Mutating a nanobody against Lactococcus lactis Ribonuclease 3

The target is the RNase III domain of Ribonuclease 3 from Lactococcus lactis subsp. lactis.

Target sequence: QKKLKNDYGLVFNDEDLLKTAFTHSSFTNEERLPKIANNERLEFLGDVALSLVISDYLYRTYPEKLEGELSKMRSSIVRTESLANFSRSCGFGEFLRLGHGEEKMGGRDRETTLENLFEAFLGALFIDQG

Starting nanobody (numbered sequentially, not by an antibody scheme): QWQLVESGGGLVQAGGSLRLSCTASGFTFPILSMGWYRQTAGNEREWVALIGYSGSAVYADSVKGRFTISRDNAKNTVYLQMNSLKPEDTAVYYCTADLLIFGTFTIKPYWGQGTPVTVSS

The predicted pose of the binder on its target:
């Protein structure tokens, strides 16, 4: 949490929620933790939360544009490559908890893993910041 | 300090070309998209183009086919290649960056200072 406060002025109210967002399924499998403790449910929520925030912004910013163009603009923003690079630029990958096998297979740098991490972080942010 | 610095504006004859660039520096929040707006005197700013990190672009109808937006992610720089310029393209062109602000979970646009483009007939 220190990095989030220093870099973004962000303090999570629920540190366990933040920990869950940074917990890959390979980690919970290897540590024999409940699957609910991995970040997949937060990713599910974060996907929709991000889409909502982007859609709201586009709707308010471009009141003359039709739904099809707004959808195209949103798609330009939320591509997998984009979200993975946001995780990289925020330095989130280093805090991700991975199983040892997944780490060796390069999971910490995989685009889909980093995309899911970013969405899971936003899911946690949505819950914690309200 | 967060900065967007535009360059490449100037005077050009109708039918000519200009290439604008805009470099983002110092930003700590994710930049979800970058783009260009333009403004003529006495009018509201008009959207021109938007580009996502991966290079997917969308354009206003008035510039489609003549303008091309691109970006160099290594340099945090976005470009607007303006071809077949018309006098009605005369405006101050503003670079924008759409930031995701974590604390409020909102998107906020950040604006450059603008670079003037004059297209003479």
């Amino acid at each position: 949490q220190k990095k989030l406060k220093n870099d973004y002025g962000l303090v999570f109210n629920d540190e366990d929620l933040l920990k869950t967002a940074f917990t890959h399924s390979s980690f919970t499998n290897e540590e024999r933790l409940p699957k609910i403790a991995n970040n997949e449910r937060l990713e599910f929520l974060g996907d929709v939360a991000l889409s909502l925030v982007i859609s709201d912004y586009l709707y308010r910013t471009y009141p003359e544009k039709l739904e099809g163009e707004l959808s195209k603009m949103r798609s330009s923003i939320v591509r997998t490559e984009s979200l993975a690079n946001f995780s990289r630029s925020c330095g989130f990958g280093e805090f991700l908890r991975l199983g040892h096998g997944e780490e060796k297979m390069g999971g910490r740098d995989r685009e889909t893993t980093l995309e899911n991490l970013f969405e899971a972080f936003l899911g946690a942010l949505f819950i914690d910041q309200g | 300090q967060w900065q967007l610095v535009e360059s490449g504006g100037g005077l050009v004859q109708a039918g000519g070309s200009l290439r604008l660039s805009c470099t983002a520096s110092g930003f700590t929040f994710p930049i979800l998209s970058m783009g260009w707006y333009r403004q003529t005197a006495g009018n509201e700013r008009e959207w021109v183009a938007l580009i996502g990190y991966s290079g997917s672009a969308v354009y206003a109808d008035s510039v489609k086919g003549r303008f091309t937006i691109s970006r160099d992610n290594a340099k945090n720089t976005v470009y607007l290649q303006m071809n077949s310029l018309k006098p009605e393209d005369t405006a101050v062109y503003y670079c924008t960056a759409d930031l995701l602000i974590f604390g409020t979970f909102t998107i906020k646009p950040y604006w450059g200072q603008g670079t003037p483009v004059t297209v003479s007939s």

All structures and binding effects here are computed, not measured.

The first variant is S54A/D98E/I107V. In the starting binder, S54 in CDR2 hydrogen-bonds to target R79, while in CDR3, D98 hydrogen-bonds to target Y57 and I107 rests on target V53, I54 and Y57. The variant is predicted to bind about as well, so the start remains the running best. Both hydrogen bonds go, but all three positions keep their neighbours and A54 adds target E81, which may compensate.

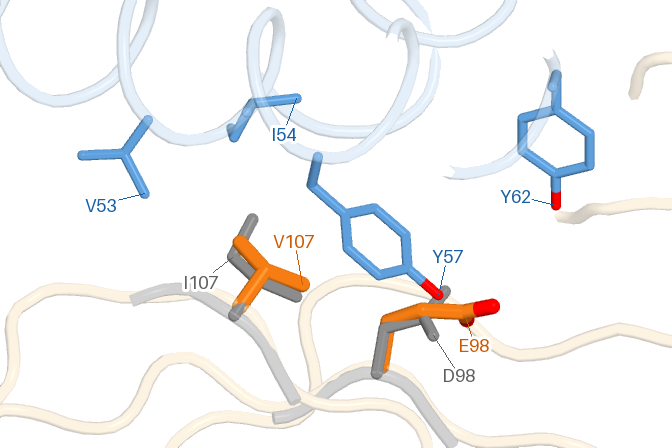
I107V and D98E beside target V53, I54 and Y57, with old side chains gray, new ones orange and target residues blue. In every panel, a dashed line is a polar contact in that particular model; only those that persist from model to model count as bonds in the text.

L50T/S54R/F102M changes binder L50, which touches target M73, S54 again, and F102, which sits among target Y8, C90, F121 and L125. Set against the running best, its predicted binding is far inferior. No reliable pose emerges, so contacts cannot explain why. An arginine near target R79 and the loss of a buried ring are both plausible liabilities.

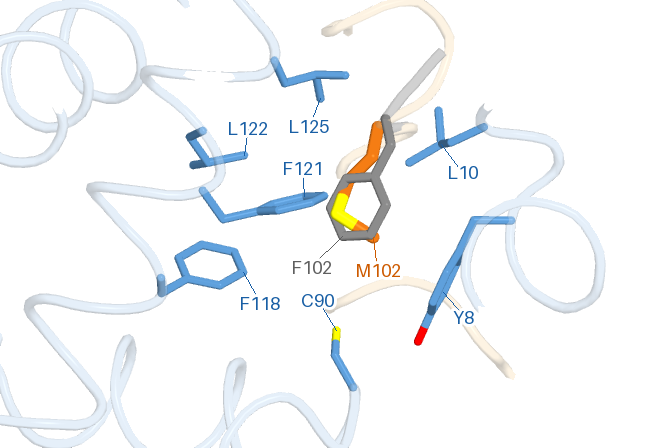
F102M among target Y8, C90, F121 and L125.

L50E/F102W revisits the leucine on target M73 and the phenylalanine in that hydrophobic pocket. The thing to know about this pair is that it greatly weakens the modelled interaction. E50 gains a hydrogen bond to target Y62, and W102 reaches target F118 while binder L100 loses it. A charge against methionine may be costly, or tryptophan may crowd its neighbour.

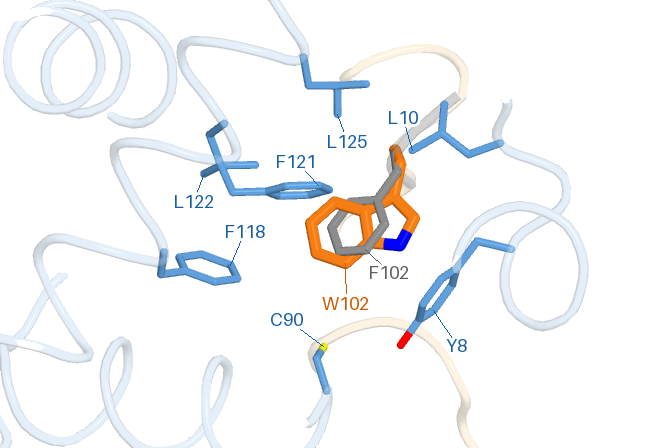
F102W among target Y8, C90, F118, F121 and L125.

Next is Y53T/L100M/G103I. Binder Y53 lies on target S82 and hydrogen-bonds to N85, L100 contacts target F118 and L122, and G103 grazes target L10 and Q129. These mutations weaken predicted affinity. T53 now meets target S76 and I77, M100 contacts target V53 instead, and I103 stays peripheral. Binder P30 also loses target F86, suggesting a shift into a poorer fit.

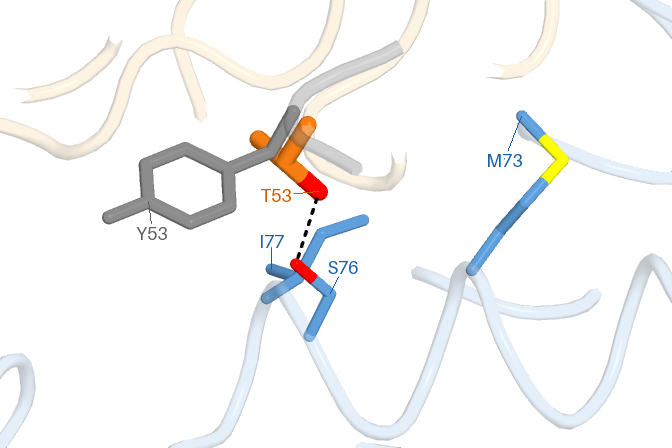
Y53T near target M73, S76 and I77, with the old binder superimposed on the new pose.

F29N/S54A alters a CDR1 residue lying against target Y8 and the serine bonded to target R79. This variant is expected to bind more tightly, and it becomes the running best. N29 still touches target Y8, A54 contacts target R79 and E81, and binder F102 picks up target L122. Since S54A appeared earlier without a gain, F29N is the likelier contributor, though it is not isolated.

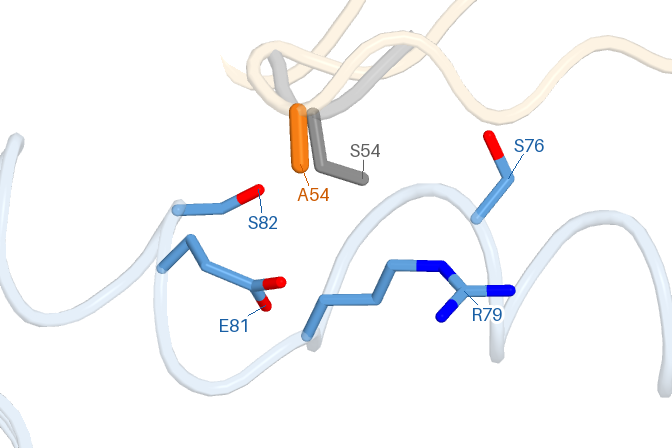
S54A beside target R79 and E81.

In V58F/G103S/I107V, the old V58 contacts target K72 and M73, G103 skims target L10, and I107 covers target V53, I54 and Y57. The mutant should, by prediction, bind more avidly than the running best, and all three mutations carry forward. F58 extends to target S76, S103 stays at the edge, and V107 keeps only target Y57. The broad ring probably outweighs the losses, which include binder Y37's hydrogen bond to target Y62, but the credit could be shared.

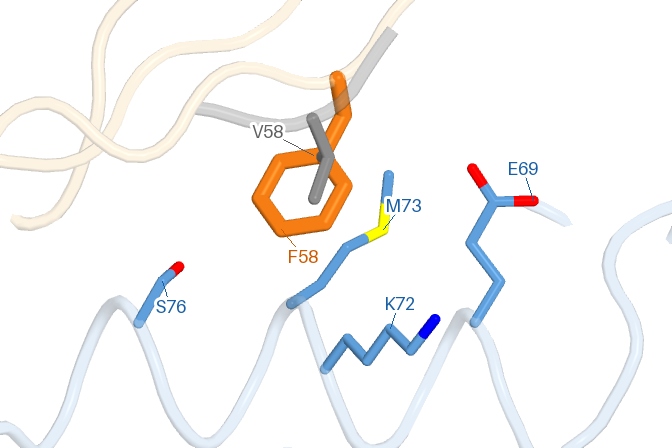
V58F against target K72, M73 and S76.

A54S/F58V/T106S changes the alanine on target R79, the ring on target K72, M73 and S76, and a threonine that hardly reaches target V53. The variant is predicted to bind worse. Binder S54 and Y37 recover their hydrogen bonds and S106 stays marginal, but V58 loses target S76 and binder L50 loses target M73. The restored bonds seem not to repay the lost packing.

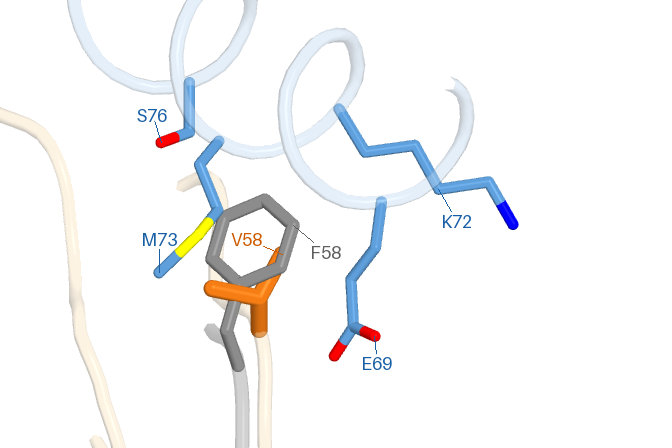
F58V against target K72, M73 and S76.

S56D/D98E replaces a serine loosely adjoining target S76 and R79 and the aspartate bonded to target Y57. Compared with the running best, its computed binding is essentially indistinguishable, and it is not kept. D56 contacts target S76 and forms a salt bridge with R79, while E98 touches target Y57 without the hydrogen bond. The effects may cancel, or both may be small.

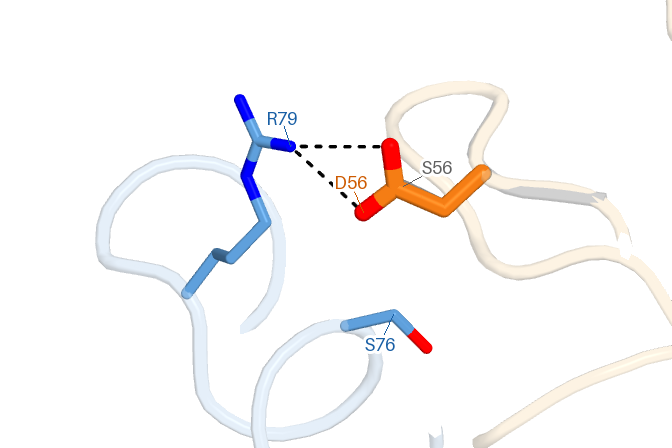
S56D beside target S76 and R79.

Then comes A54S/F58V/D98T/S103G. Binder A54 touches target R79, F58 spans target K72, M73 and S76, D98 bonds to target Y57, and S103 brushes target Y8, G9 and L10. The point about this set is that it sharply weakens the predicted interaction. There is no trustworthy pose to read, although A54S and F58V have already fared poorly together.

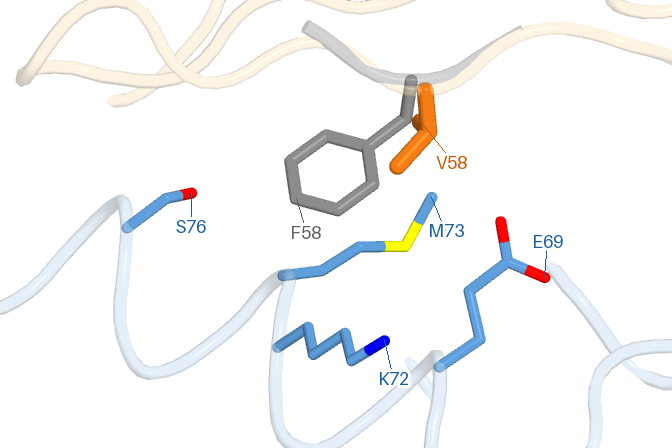
F58V near target K72, M73 and S76, with the variant superimposed on the earlier design's pose.

D98E/P109Q changes two binder residues on target Y57, the hydrogen-bonding aspartate and a proline resting against it. The pair leaves predicted affinity about as is, and the running best stands. E98 gives up the hydrogen bond and Q109 makes one, so the tyrosine may simply be trading partners.

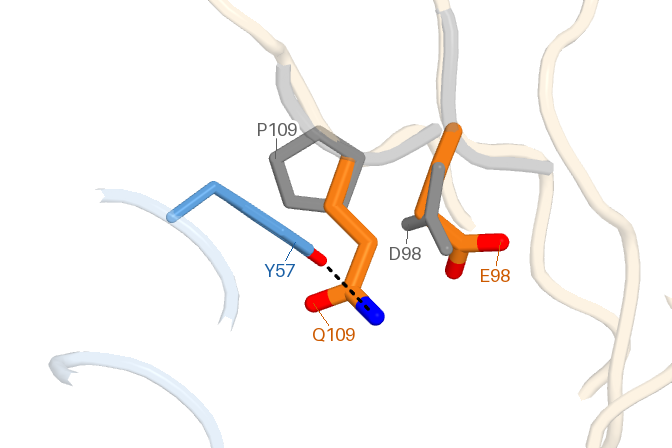
D98E and P109Q around target Y57.

G52S/S56D/D98E/P109Q takes those two positions on target Y57, the serine near target S76 and R79, and a glycine with no consistent target contact. This variant is expected to bind more tightly than the running best and replaces it. S52 and D56 both hydrogen-bond to target S76, D56 pairs with target R79, and Q109 bonds to target Y57, which E98 still touches. Binder Y53 loses its bond to target N85 but gains target F86. The other three mutations made little difference in pairs, so S52 may complete a polar network, though the whole combination could be needed.

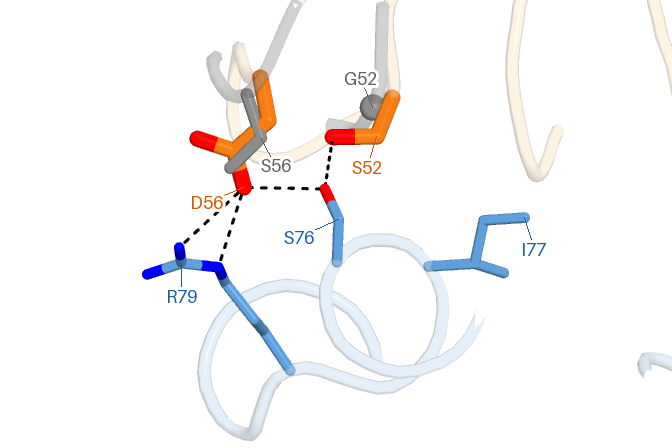
S56D and G52S beside target S76, I77 and R79.

A54D/F58V/V107I alters the alanine on target R79 and E81, the ring over target K72, M73 and S76, and the valine on target Y57. The variant is predicted to bind far worse. D54 hydrogen-bonds to target S82 but sits close to the negative E81. V58 holds only target M73, and binder S52 and D56 lose their bonds to target S76. Repulsion and the disrupted network probably outweigh I107 regaining target V53 and I54.

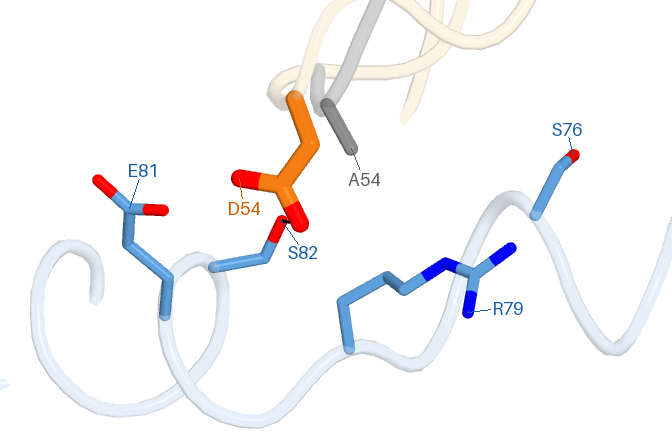
A54D beside target R79, E81 and S82.

L32I/Y59E replaces a leucine on target I77 and F86 and a tyrosine just grazing target K65. Set beside the running best, its modelled binding is much the same, so it is not adopted. I32 keeps both partners and E59 makes no lasting contact. Apparently either aliphatic shape fits at binder position 32, while 59 contributes little.

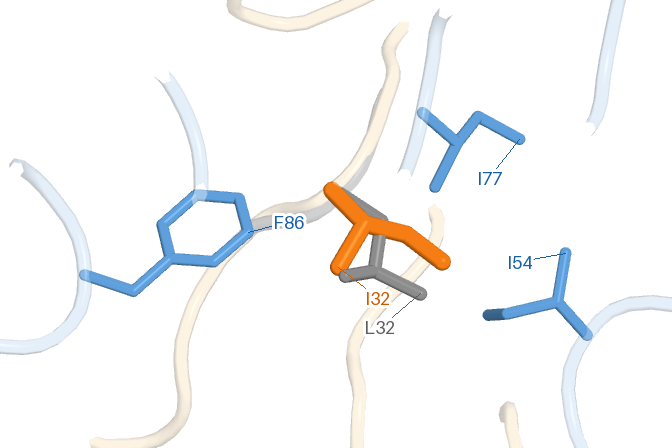
L32I among target I54, I77 and F86.

A54G/T106S trims the alanine beside target R79 and E81 and the threonine at the fringe of target V53. What to know here is that the predicted interaction hardly changes, and the running best stays. G54 makes a backbone hydrogen bond to target R79, and S106 remains peripheral. Neither deleted methyl group seems essential.

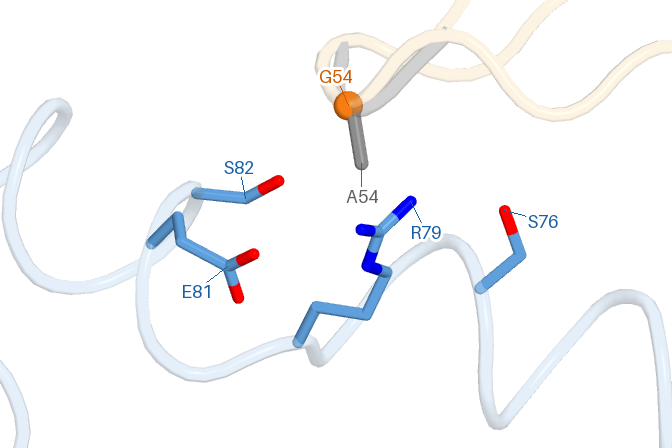
A54G beside target R79 and E81.

In F102S/T106M, the old F102 is surrounded by target Y8, C90, F92, F118, F121, L122 and L125, whereas T106 only brushes target V53. The mutations greatly reduce computed affinity. S102 scarcely reaches the pocket, and M106 is as marginal as the threonine was. Emptying the hydrophobic pocket is the likely cause, although the two changes are not separated.

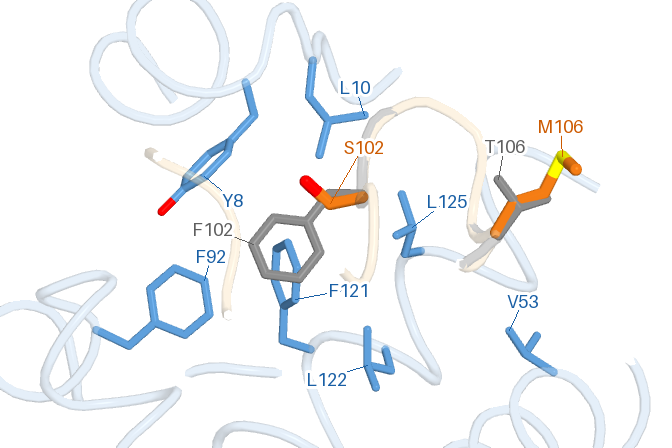
F102S and T106M with target Y8, V53, F92, F121, L122 and L125.

N29F/F58V reverts the asparagine on target Y8 and the ring on target K72, M73 and S76. The mutant should, by prediction, bind far less avidly than the running best. F29 still contacts target Y8, but V58 only skims target E69 and M73. Lost packing at binder position 58 is the visible explanation, though 29 may matter in ways the contacts do not show.

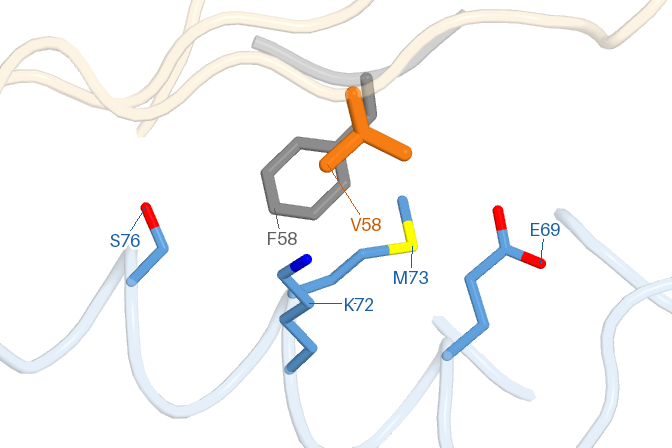
F58V near target E69, K72, M73 and S76.

The best design overall is F29N/G52S/S54A/S56D/V58F/D98E/G103S/I107V/P109Q. It is predicted to bind far better than the start, with a confidently modelled interface.

Final sequence: QWQLVESGGGLVQAGGSLRLSCTASGFTNPILSMGWYRQTAGNEREWVALISYAGDAFYADSVKGRFTISRDNAKNTVYLQMNSLKPEDTAVYYCTAELLIFSTFTVKQYWGQGTPVTVSS

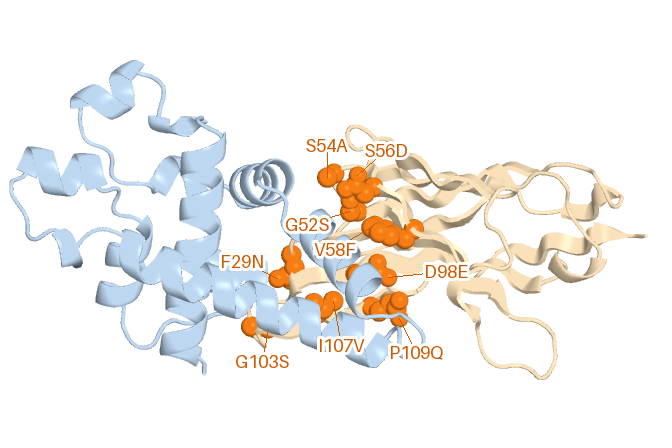
The final complex, with the target pale blue, the binder pale orange and side chains that differ from the start as orange spheres.

For this target, the predictions favor a hydrophobic CDR3. Binder F102 fills the pocket around target Y8, F121 and L125, flanked by binder L100 and F105, while P30 and L32 in CDR1 cover target F86. Every variant replacing F102 fares far worse, though each carries other mutations. F105 and P30 are never varied, so their case rests on contacts alone.

In CDR2, the predictions favor phenylalanine at 58 across target K72, M73 and S76, and every combination returning it to valine loses ground. They also favor serine at 52 together with aspartate at 56 for target S76 and R79, and a small, uncharged residue at 54. Elsewhere, asparagine at binder position 29 accompanies better predicted binding without a clear structural reason, and target Y57 accepts a hydrogen bond from either binder D98 or Q109.

The predictions disfavor shrinking the rings at binder positions 58 and 102. More tentatively, they argue against tryptophan at 102, either charge at 54, polar residues at 50, and replacing Y53 and L100 together. An added hydrogen bond does not appear to rescue a design that gives up its aromatic packing.